Recognition of the transglycosylase MltG by a helical minibinder

The surface that the binder covered on the endolytic transglycosylase MltG, from an Actinomycetes bacterium, was assembled from loops, helices and a stretch of strand. Aromatic and aliphatic side chains lay there among arginines and glutamines. All structures and effects on binding described here were computed by a predictive model, and none was measured.

The target sequence was: MLVIASMVEKEAIAPDERPKIAAVIYNRLHARMPLGIDATIRYALNVPGTQPLHQSQLANPTPYNTRLHAGLPPGPIANPGLASIQAAAHPAHVDYLYFVRKPDKVHHFFTASFAAFQAYASSHGF

The 72-residue binder began as: MTEEERKEYRKLLRRAKRARRKLIEIGGTKPQFDQLDDIVKFYKQAFEAENEKKVDFLRTMLSLQATFILKQ

Computed backbone of the complex, before any changes:
Amino acid sequence: MLVIASMVEKEAIAPDERPKIAAVIYNRLHARMPLGIDATIRYALNVPGTQPLHQSQLANPTPYNTRLHAGLPPGPIANPGLASIQAAAHPAHVDYLYFVRKPDKVHHFFTASFAAFQAYASSHGF
Amino acid sequence: MTEEERKEYRKLLRRAKRARRKLIEIGGTKPQFDQLDDIVKFYKQAFEAENEKKVDFLRTMLSLQATFILKQ
């Protein structure tokens, strides 16, 4: 739970989105999908959140790379606050599998569909 | 598109086919199949449209996804 809460802590900005981000993490675990939480790669490689990850960083074999290794990273990637711990314990009851930050840099677009995710990401540059 | 770009494209699609066979072997979930199939579909569409930015993004996503599956 603390590992999941630490990922919620790093991904959430808007307070009401913490339970939805937690839900995505649990839904991907249940579906045996990669978590794809790039904050875990940033943590292992000491890359600031303001910088894009290069392809070599995205492919780095660190055990923290949740695009390449199944399940949770080896440990927490932050010291989570109470709100993130509560969200990890009480995730939203939604079927979302994807989220991407909106242009306002505060909210995320959530969806269960890769096609919808891709359409949104394409219109806002990746 | 250059011949080198077309070789890379075909190579990644073959790798994606291997990943799909792996999903069948391990009893992959519907979301796993949907994600892989959709990425492949959009990668093909981006390549046909010669949309370099989308091709770069989807090549990275497909490469990572295929590697994840093949390591299972």

It met the target through its second and third helices and the loop preceding the second. Each step made one or two substitutions in the template, meaning the best design up to that point.

The first step combined I39L in helix 2 with S63V in helix 3. Binder Ile39 rested against target Phe114, while Ser63 had no lasting contact. When the pair was introduced, predicted binding improved, and the variant became the template. Leu39 still met Phe114, binder Gln35 now reached that ring too, and Val63 found no steady partner. A better fit around the ring may have helped, although the substitutions were not tested separately.

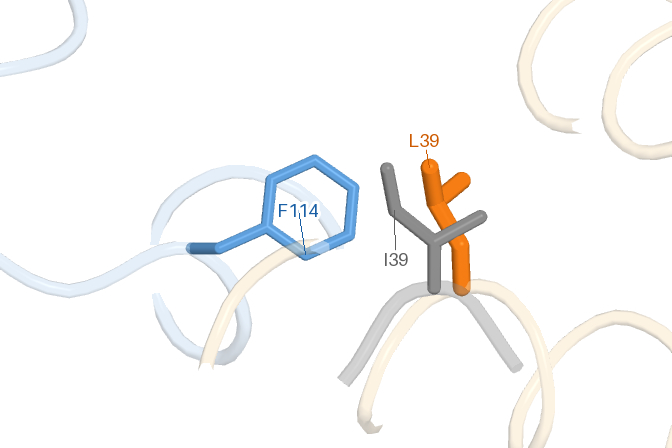
I39L beside target Phe114, with the old side chain in gray, the new in orange and the target in blue. Each close-up shows one of several predicted models, with close polar atoms joined by dashes; a bond that most other predictions lack is treated as absent in the text.

F42Y added a hydroxyl to a helix 2 ring that lay against target Phe114, Ala115 and Gln118. Introducing it was predicted to leave binding about the same, and the template was kept. Tyr42 retained Phe114 and Gln118 but not Ala115, suggesting that the alanine contact mattered little.

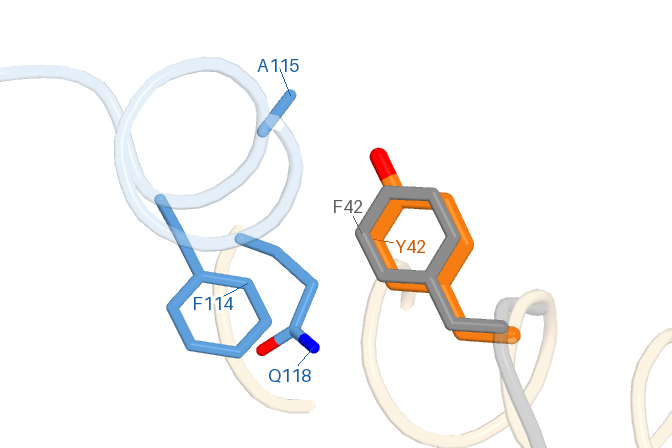
F42Y with target Phe114, Ala115 and Gln118.

T29I and Q32W replaced binder Thr29, in the loop, and Gln32, in helix 2, which were hydrogen-bonded to the target backbone at Ala31 and Arg32, respectively. For this variant, the modelled interface bound worse. Ile29 touched target Ala31 and Met33, and Trp32 spread over Arg32, Met33 and Pro34, but both side-chain hydrogen bonds were gone. The added nonpolar contact, along with rearranged backbone bonds nearby, apparently did not compensate.

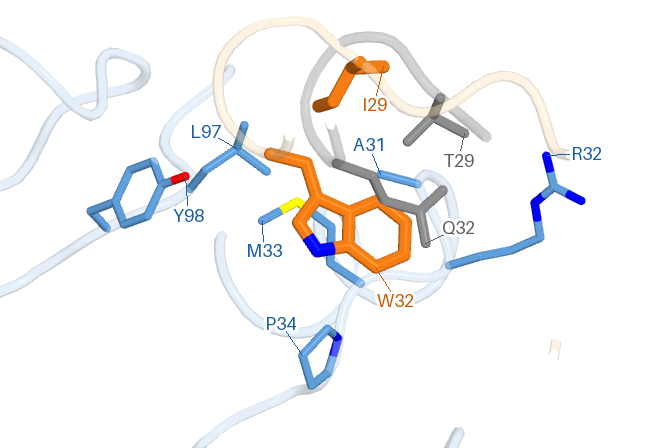
T29I and Q32W near target Ala31, Arg32, Met33 and Pro34.

G28H altered a loop glycine that grazed target Arg32, and Q35L a helix 2 glutamine that hydrogen-bonded to target Tyr98 and touched Phe114. Relative to the template, the pair was predicted to bind far worse. His28 remained marginal, and Leu35 met both rings without the hydrogen bond. Either losing that bond or restricting the glycine's flexible backbone could have been responsible.

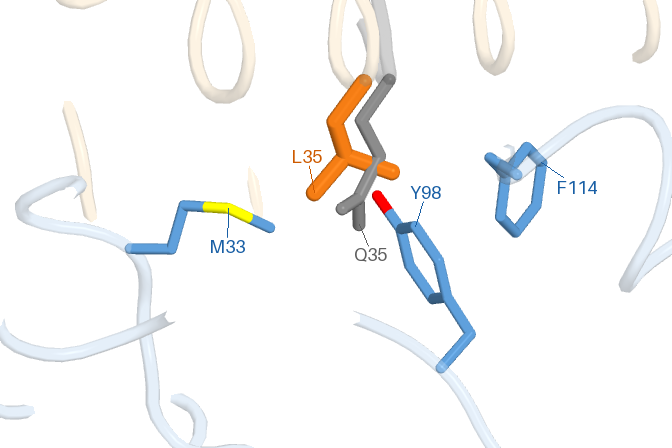
Q35L among target Met33, Tyr98 and Phe114.

G27A came with P31V. The backbone of binder Gly27, in the loop, bonded to target Arg32, while Pro31, early in helix 2, sat against target Ala31 and Leu97. Computed binding strength seemed lower than for the template. Ala27 kept the bond, and Val31 kept the proline's partners and added target Met33, so the contacts did not explain the decline. Glycine and proline may have favored the local backbone shape.

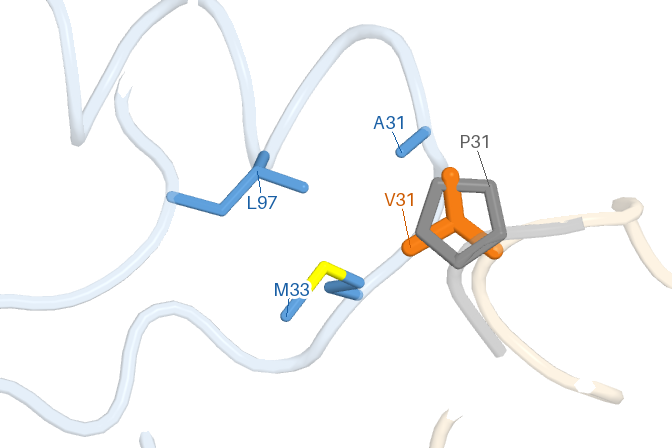
P31V with target Ala31, Met33 and Leu97.

Q35Y changed only the binder glutamine that bonded to target Tyr98 and lay beside Phe114. When it entered the template, predicted binding improved, and it was carried forward. Tyr35 gave up the hydrogen bond but touched target Met33 as well as both rings, and binder Pro31 also gained contact with Met33. A broad aromatic side chain probably suited this largely nonpolar patch better than an amide did.

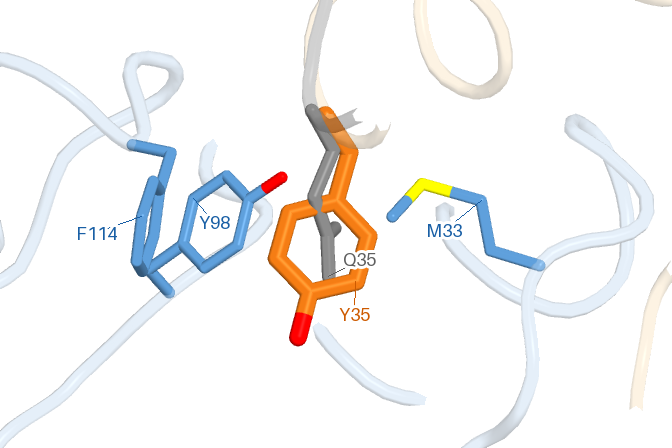
Q35Y among target Met33, Tyr98 and Phe114.

L39F enlarged the binder leucine next to target Phe114, while Q72N shortened the terminal glutamine, which only brushed target Ala70. Introducing them lowered predicted binding sharply. Phe39 still met Phe114, and Asn72 gained hydrogen bonds to the target backbone at Leu68 and Ala70. These contacts offered no clear cause, although the larger ring may have fitted poorly.

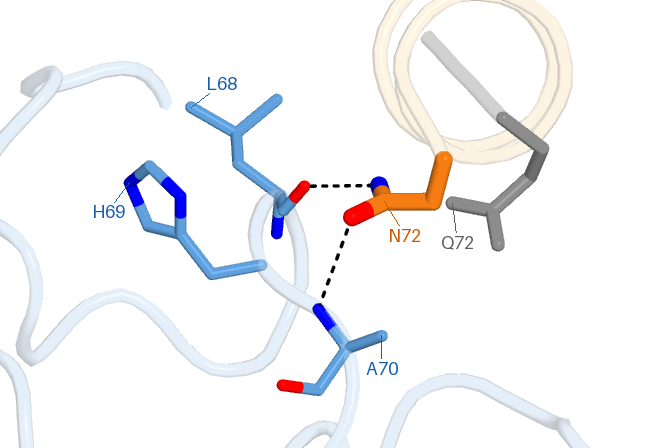
Q72N near target Leu68, His69 and Ala70.

M61E and Q65Y lay in helix 3, where Met61 leaned on target Arg67 and Gln65 on target Pro34. For this variant, the modelled interface bound better, and both substitutions joined the template. Glu61 formed a salt bridge with Arg67, and Tyr65 lay against Pro34. Charge pairing and the favorable meeting of an aromatic ring with proline were both plausible contributors, but their shares were unknown.

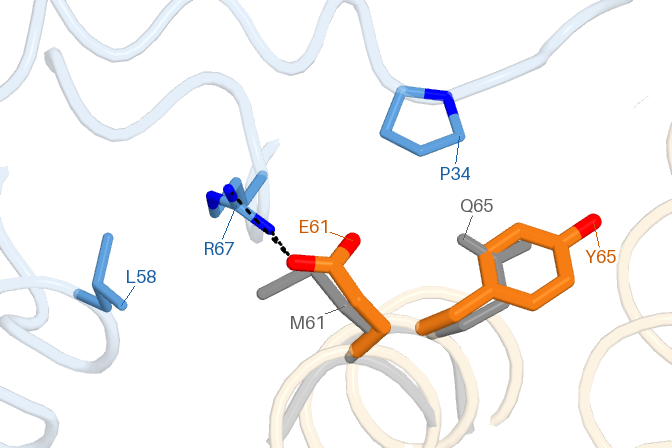
M61E and Q65Y with target Pro34, Leu58 and Arg67.

L58R and K71Y also fell in helix 3. The binder's Leu58 touched target Phe114, and its Lys71 skimmed target Leu68 and His69. Relative to the template, the variant was expected to bind far worse. The model could not place it reliably, so no new contacts could be read. Putting a charge in place of a nonpolar contact was one possible cause.

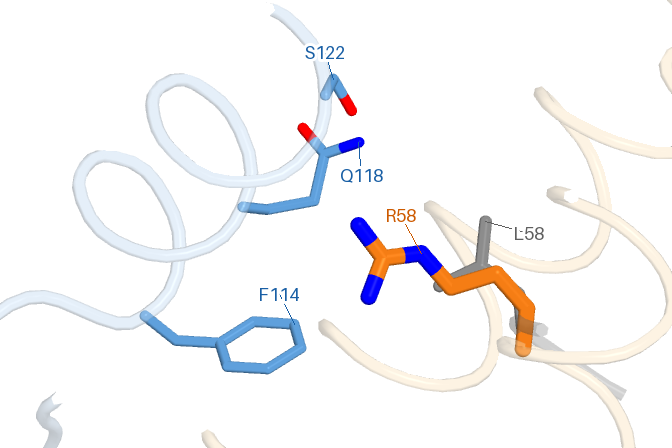
L58R with target Phe114, Gln118 and Ser122.

G28F and Y35I replaced the loop glycine at the edge of target Arg32 and the tyrosine spanning target Met33, Tyr98 and Phe114. Predicted binding strength fell far below that of the template. Phe28 scarcely engaged the target, and Ile35 no longer reached Phe114. Binder Leu58 also left that ring, and binder Lys54 lost a hydrogen bond to target Ser122. As before, an aliphatic residue at 35 had arrived with the loss of Gly28, and either might have done the harm.

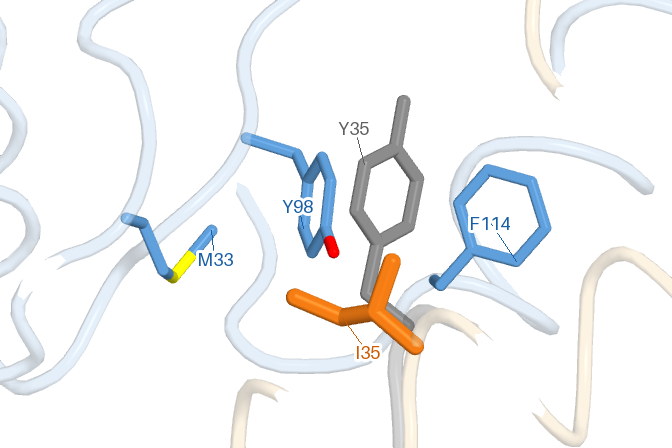
Y35I among target Met33, Tyr98 and Phe114.

F42L removed the binder ring beside target Phe114, Ala115 and Gln118, while F68Y modified a helix 3 ring nestled among target Met33, Pro34, Leu68, His69 and Ala70. When both were introduced, predicted binding held about steady, and neither was adopted. Leu42 lost Ala115, whereas Tyr68 kept its neighbors and bonded to the backbone of target Arg32. Both changes may have been tolerated, or their effects may have offset each other.

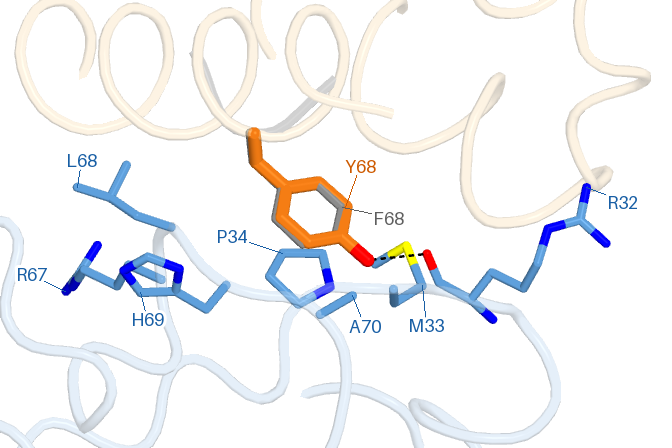
F68Y with target Arg32, Met33, Pro34, Leu68, His69 and Ala70.

F68E placed an acid at that same site between target loops, and F57Y altered a helix 3 ring that grazed target Phe117 and Gln118. Introducing the pair lowered computed binding. Tyr57 stayed peripheral, while Glu68 kept only target Pro34 and Leu68. Loss of the ring's broad coverage at 68 was a likely explanation, though that substitution was not isolated.

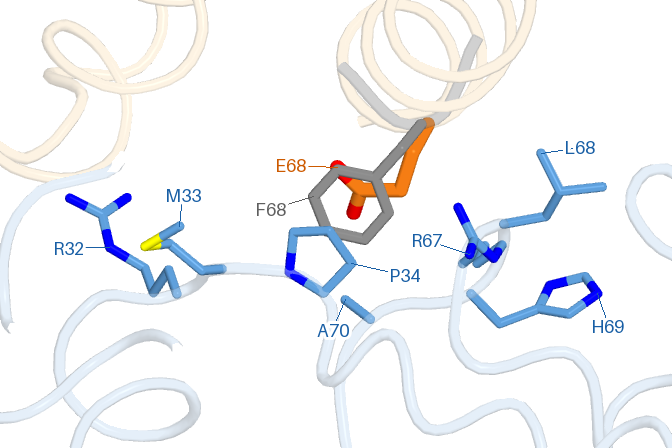
F68E with target Met33, Pro34, Leu68, His69 and Ala70.

D38F and Y65V replaced a helix 2 aspartate adjoining target Phe114 and the tyrosine on target Pro34. For this variant, the modelled interface bound far worse. Phe38 still touched Phe114, but Val65 had no steady partner, and binder Lys54 and Leu58 lost their contacts. Valine was probably too short to reach the proline, and the bulk at 38 may have disturbed its neighbors.

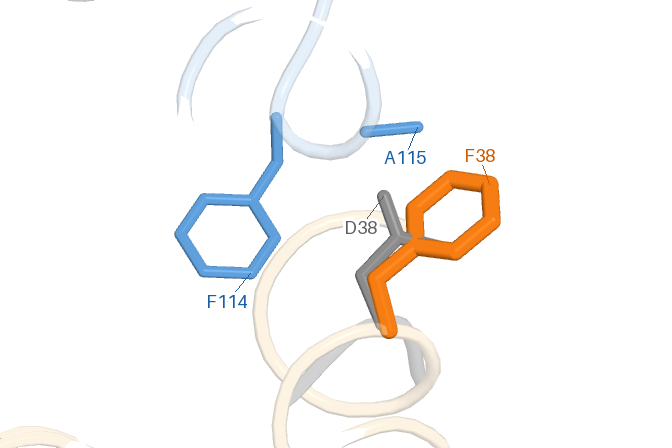
D38F beside target Phe114 and Ala115.

L64M exchanged a helix 3 leucine seated against the target's Leu58, Ala59, Arg67 and Leu68. Relative to the template, it was predicted to bind about the same and was not retained. Met64 met the same residues, suggesting that either nonpolar side chain could fill the site.

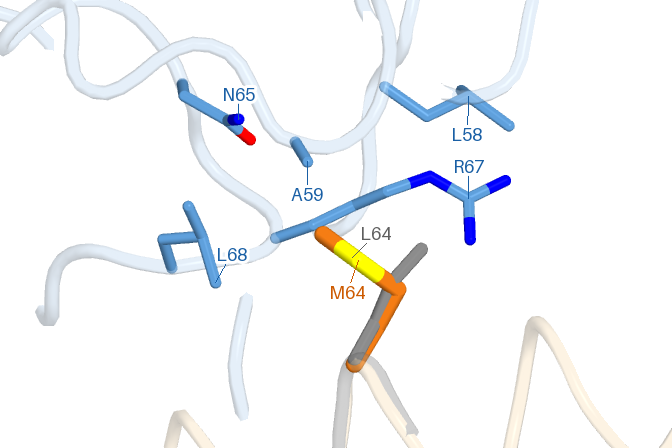
L64M among target Leu58, Ala59, Arg67 and Leu68.

I26L, in helix 1, and F57W changed residues at the rim, where Ile26 brushed target Arg32 and Phe57 brushed target Phe117 and Gln118. Computed binding strength seemed level with the template, which stayed in place. Leu26 remained marginal, while Trp57 settled against target Phe114, Phe117 and Gln118. Loss of the bond from binder Lys54 to target Ser122 may have cancelled any benefit.

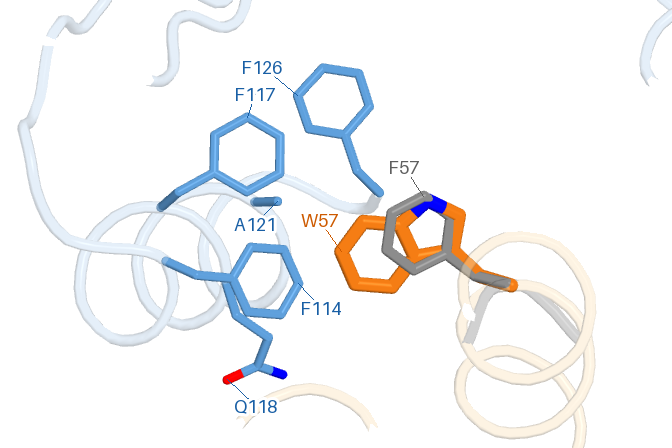
F57W near target Phe114, Phe117 and Gln118.

D38Y, made alone, put an aromatic ring in place of the binder aspartate beside target Phe114. When it was introduced, predicted binding declined. Tyr38 touched both Phe114 and target Ala115, but binder Leu58 lost Phe114, as it had in the variant carrying Phe38. A large ring here seemed to interfere with the packing of helix 3 against the target.

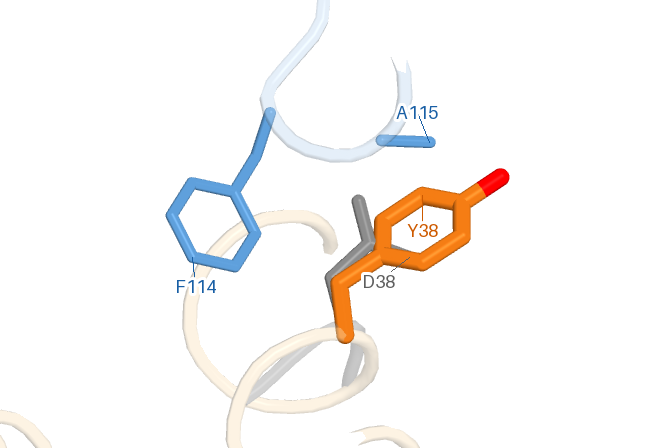
D38Y beside target Phe114 and Ala115.

R59N shortened a helix 3 arginine that only just reached target Gln55. Introducing it left predicted binding essentially intact, and the template was unchanged. Asn59 made no lasting contact, consistent with a position that contributed little.

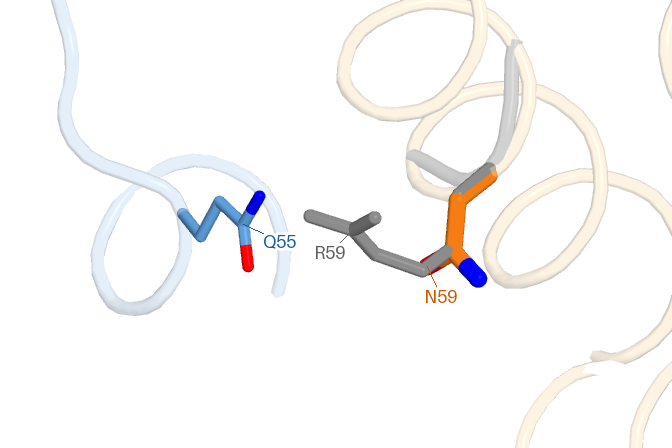
R59N near target Gln55.

K54D and T67D brought acids into helix 3, where Lys54 hydrogen-bonded to target Ser122 and Thr67 rested on target Leu68. For this variant, the modelled interface bound much as before, and the template stood. Asp54 also bonded to the serine, whose hydroxyl can either donate or accept. Asp67 only grazed Leu68, a loss perhaps balanced by new contacts from binder Phe57 and Leu58 to target Phe117 and Gln118, respectively.

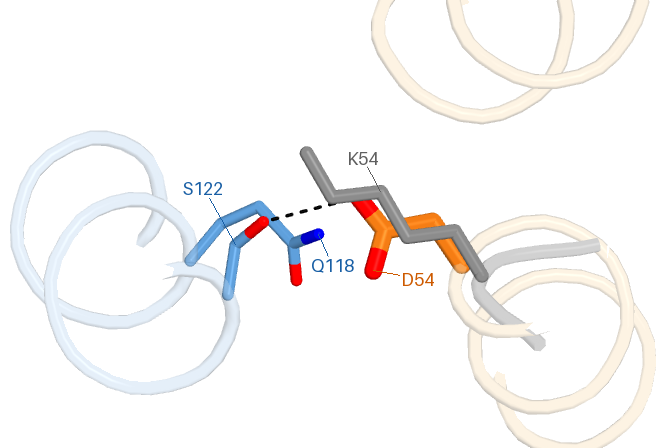
K54D with target Gln118 and Ser122.

The best design carried Q35Y, I39L, M61E, S63V and Q65Y. Its interface was modelled with confidence, and it was predicted to bind far better than the starting design.

Its sequence was: MTEEERKEYRKLLRRAKRARRKLIEIGGTKPQFDYLDDLVKFYKQAFEAENEKKVDFLRTELVLYATFILKQ

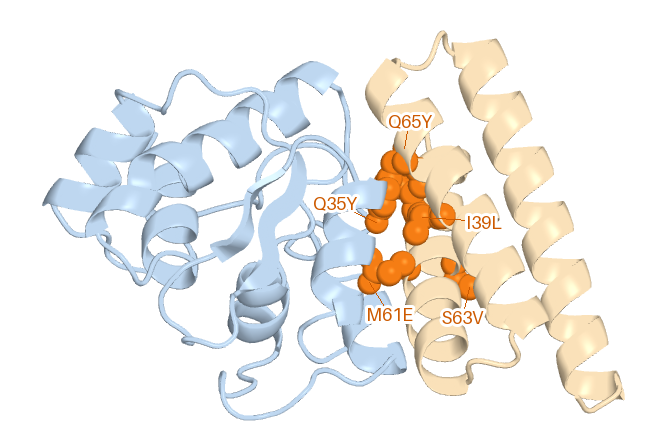
The final complex, with the target in pale blue, the binder in pale orange and the substituted side chains as orange spheres.

Taken together, the predictions favored close, mostly nonpolar coverage of target Phe114 and the loops bearing Met33 and Leu68. On the binder, tyrosine at 35 was the only substitution to help on its own. Leucines at 39 and 58 and a large hydrophobic residue at 42 accompanied it around Phe114, while the loops were best served by phenylalanine or tyrosine at 68 and leucine or methionine at 64. Binder Glu61 and Tyr65 were favored as a pair, facing target Arg67 and Pro34. Polar side chains at 29 and 32 bonded to the target backbone, and those at 54 and the untested 60 to target Ser122 and Gln55.

The predictions disfavored an aromatic residue at binder position 38. With less certainty, because the substitutions came in pairs, they also argued against replacing Gly27, Gly28 or Pro31, and against nonpolar residues at 29 and 32, aliphatic ones at 35, phenylalanine at 39, valine at 65, arginine at 58 and glutamate at 68. Additional contacts did not reliably improve predicted binding, particularly when existing ones were lost in exchange.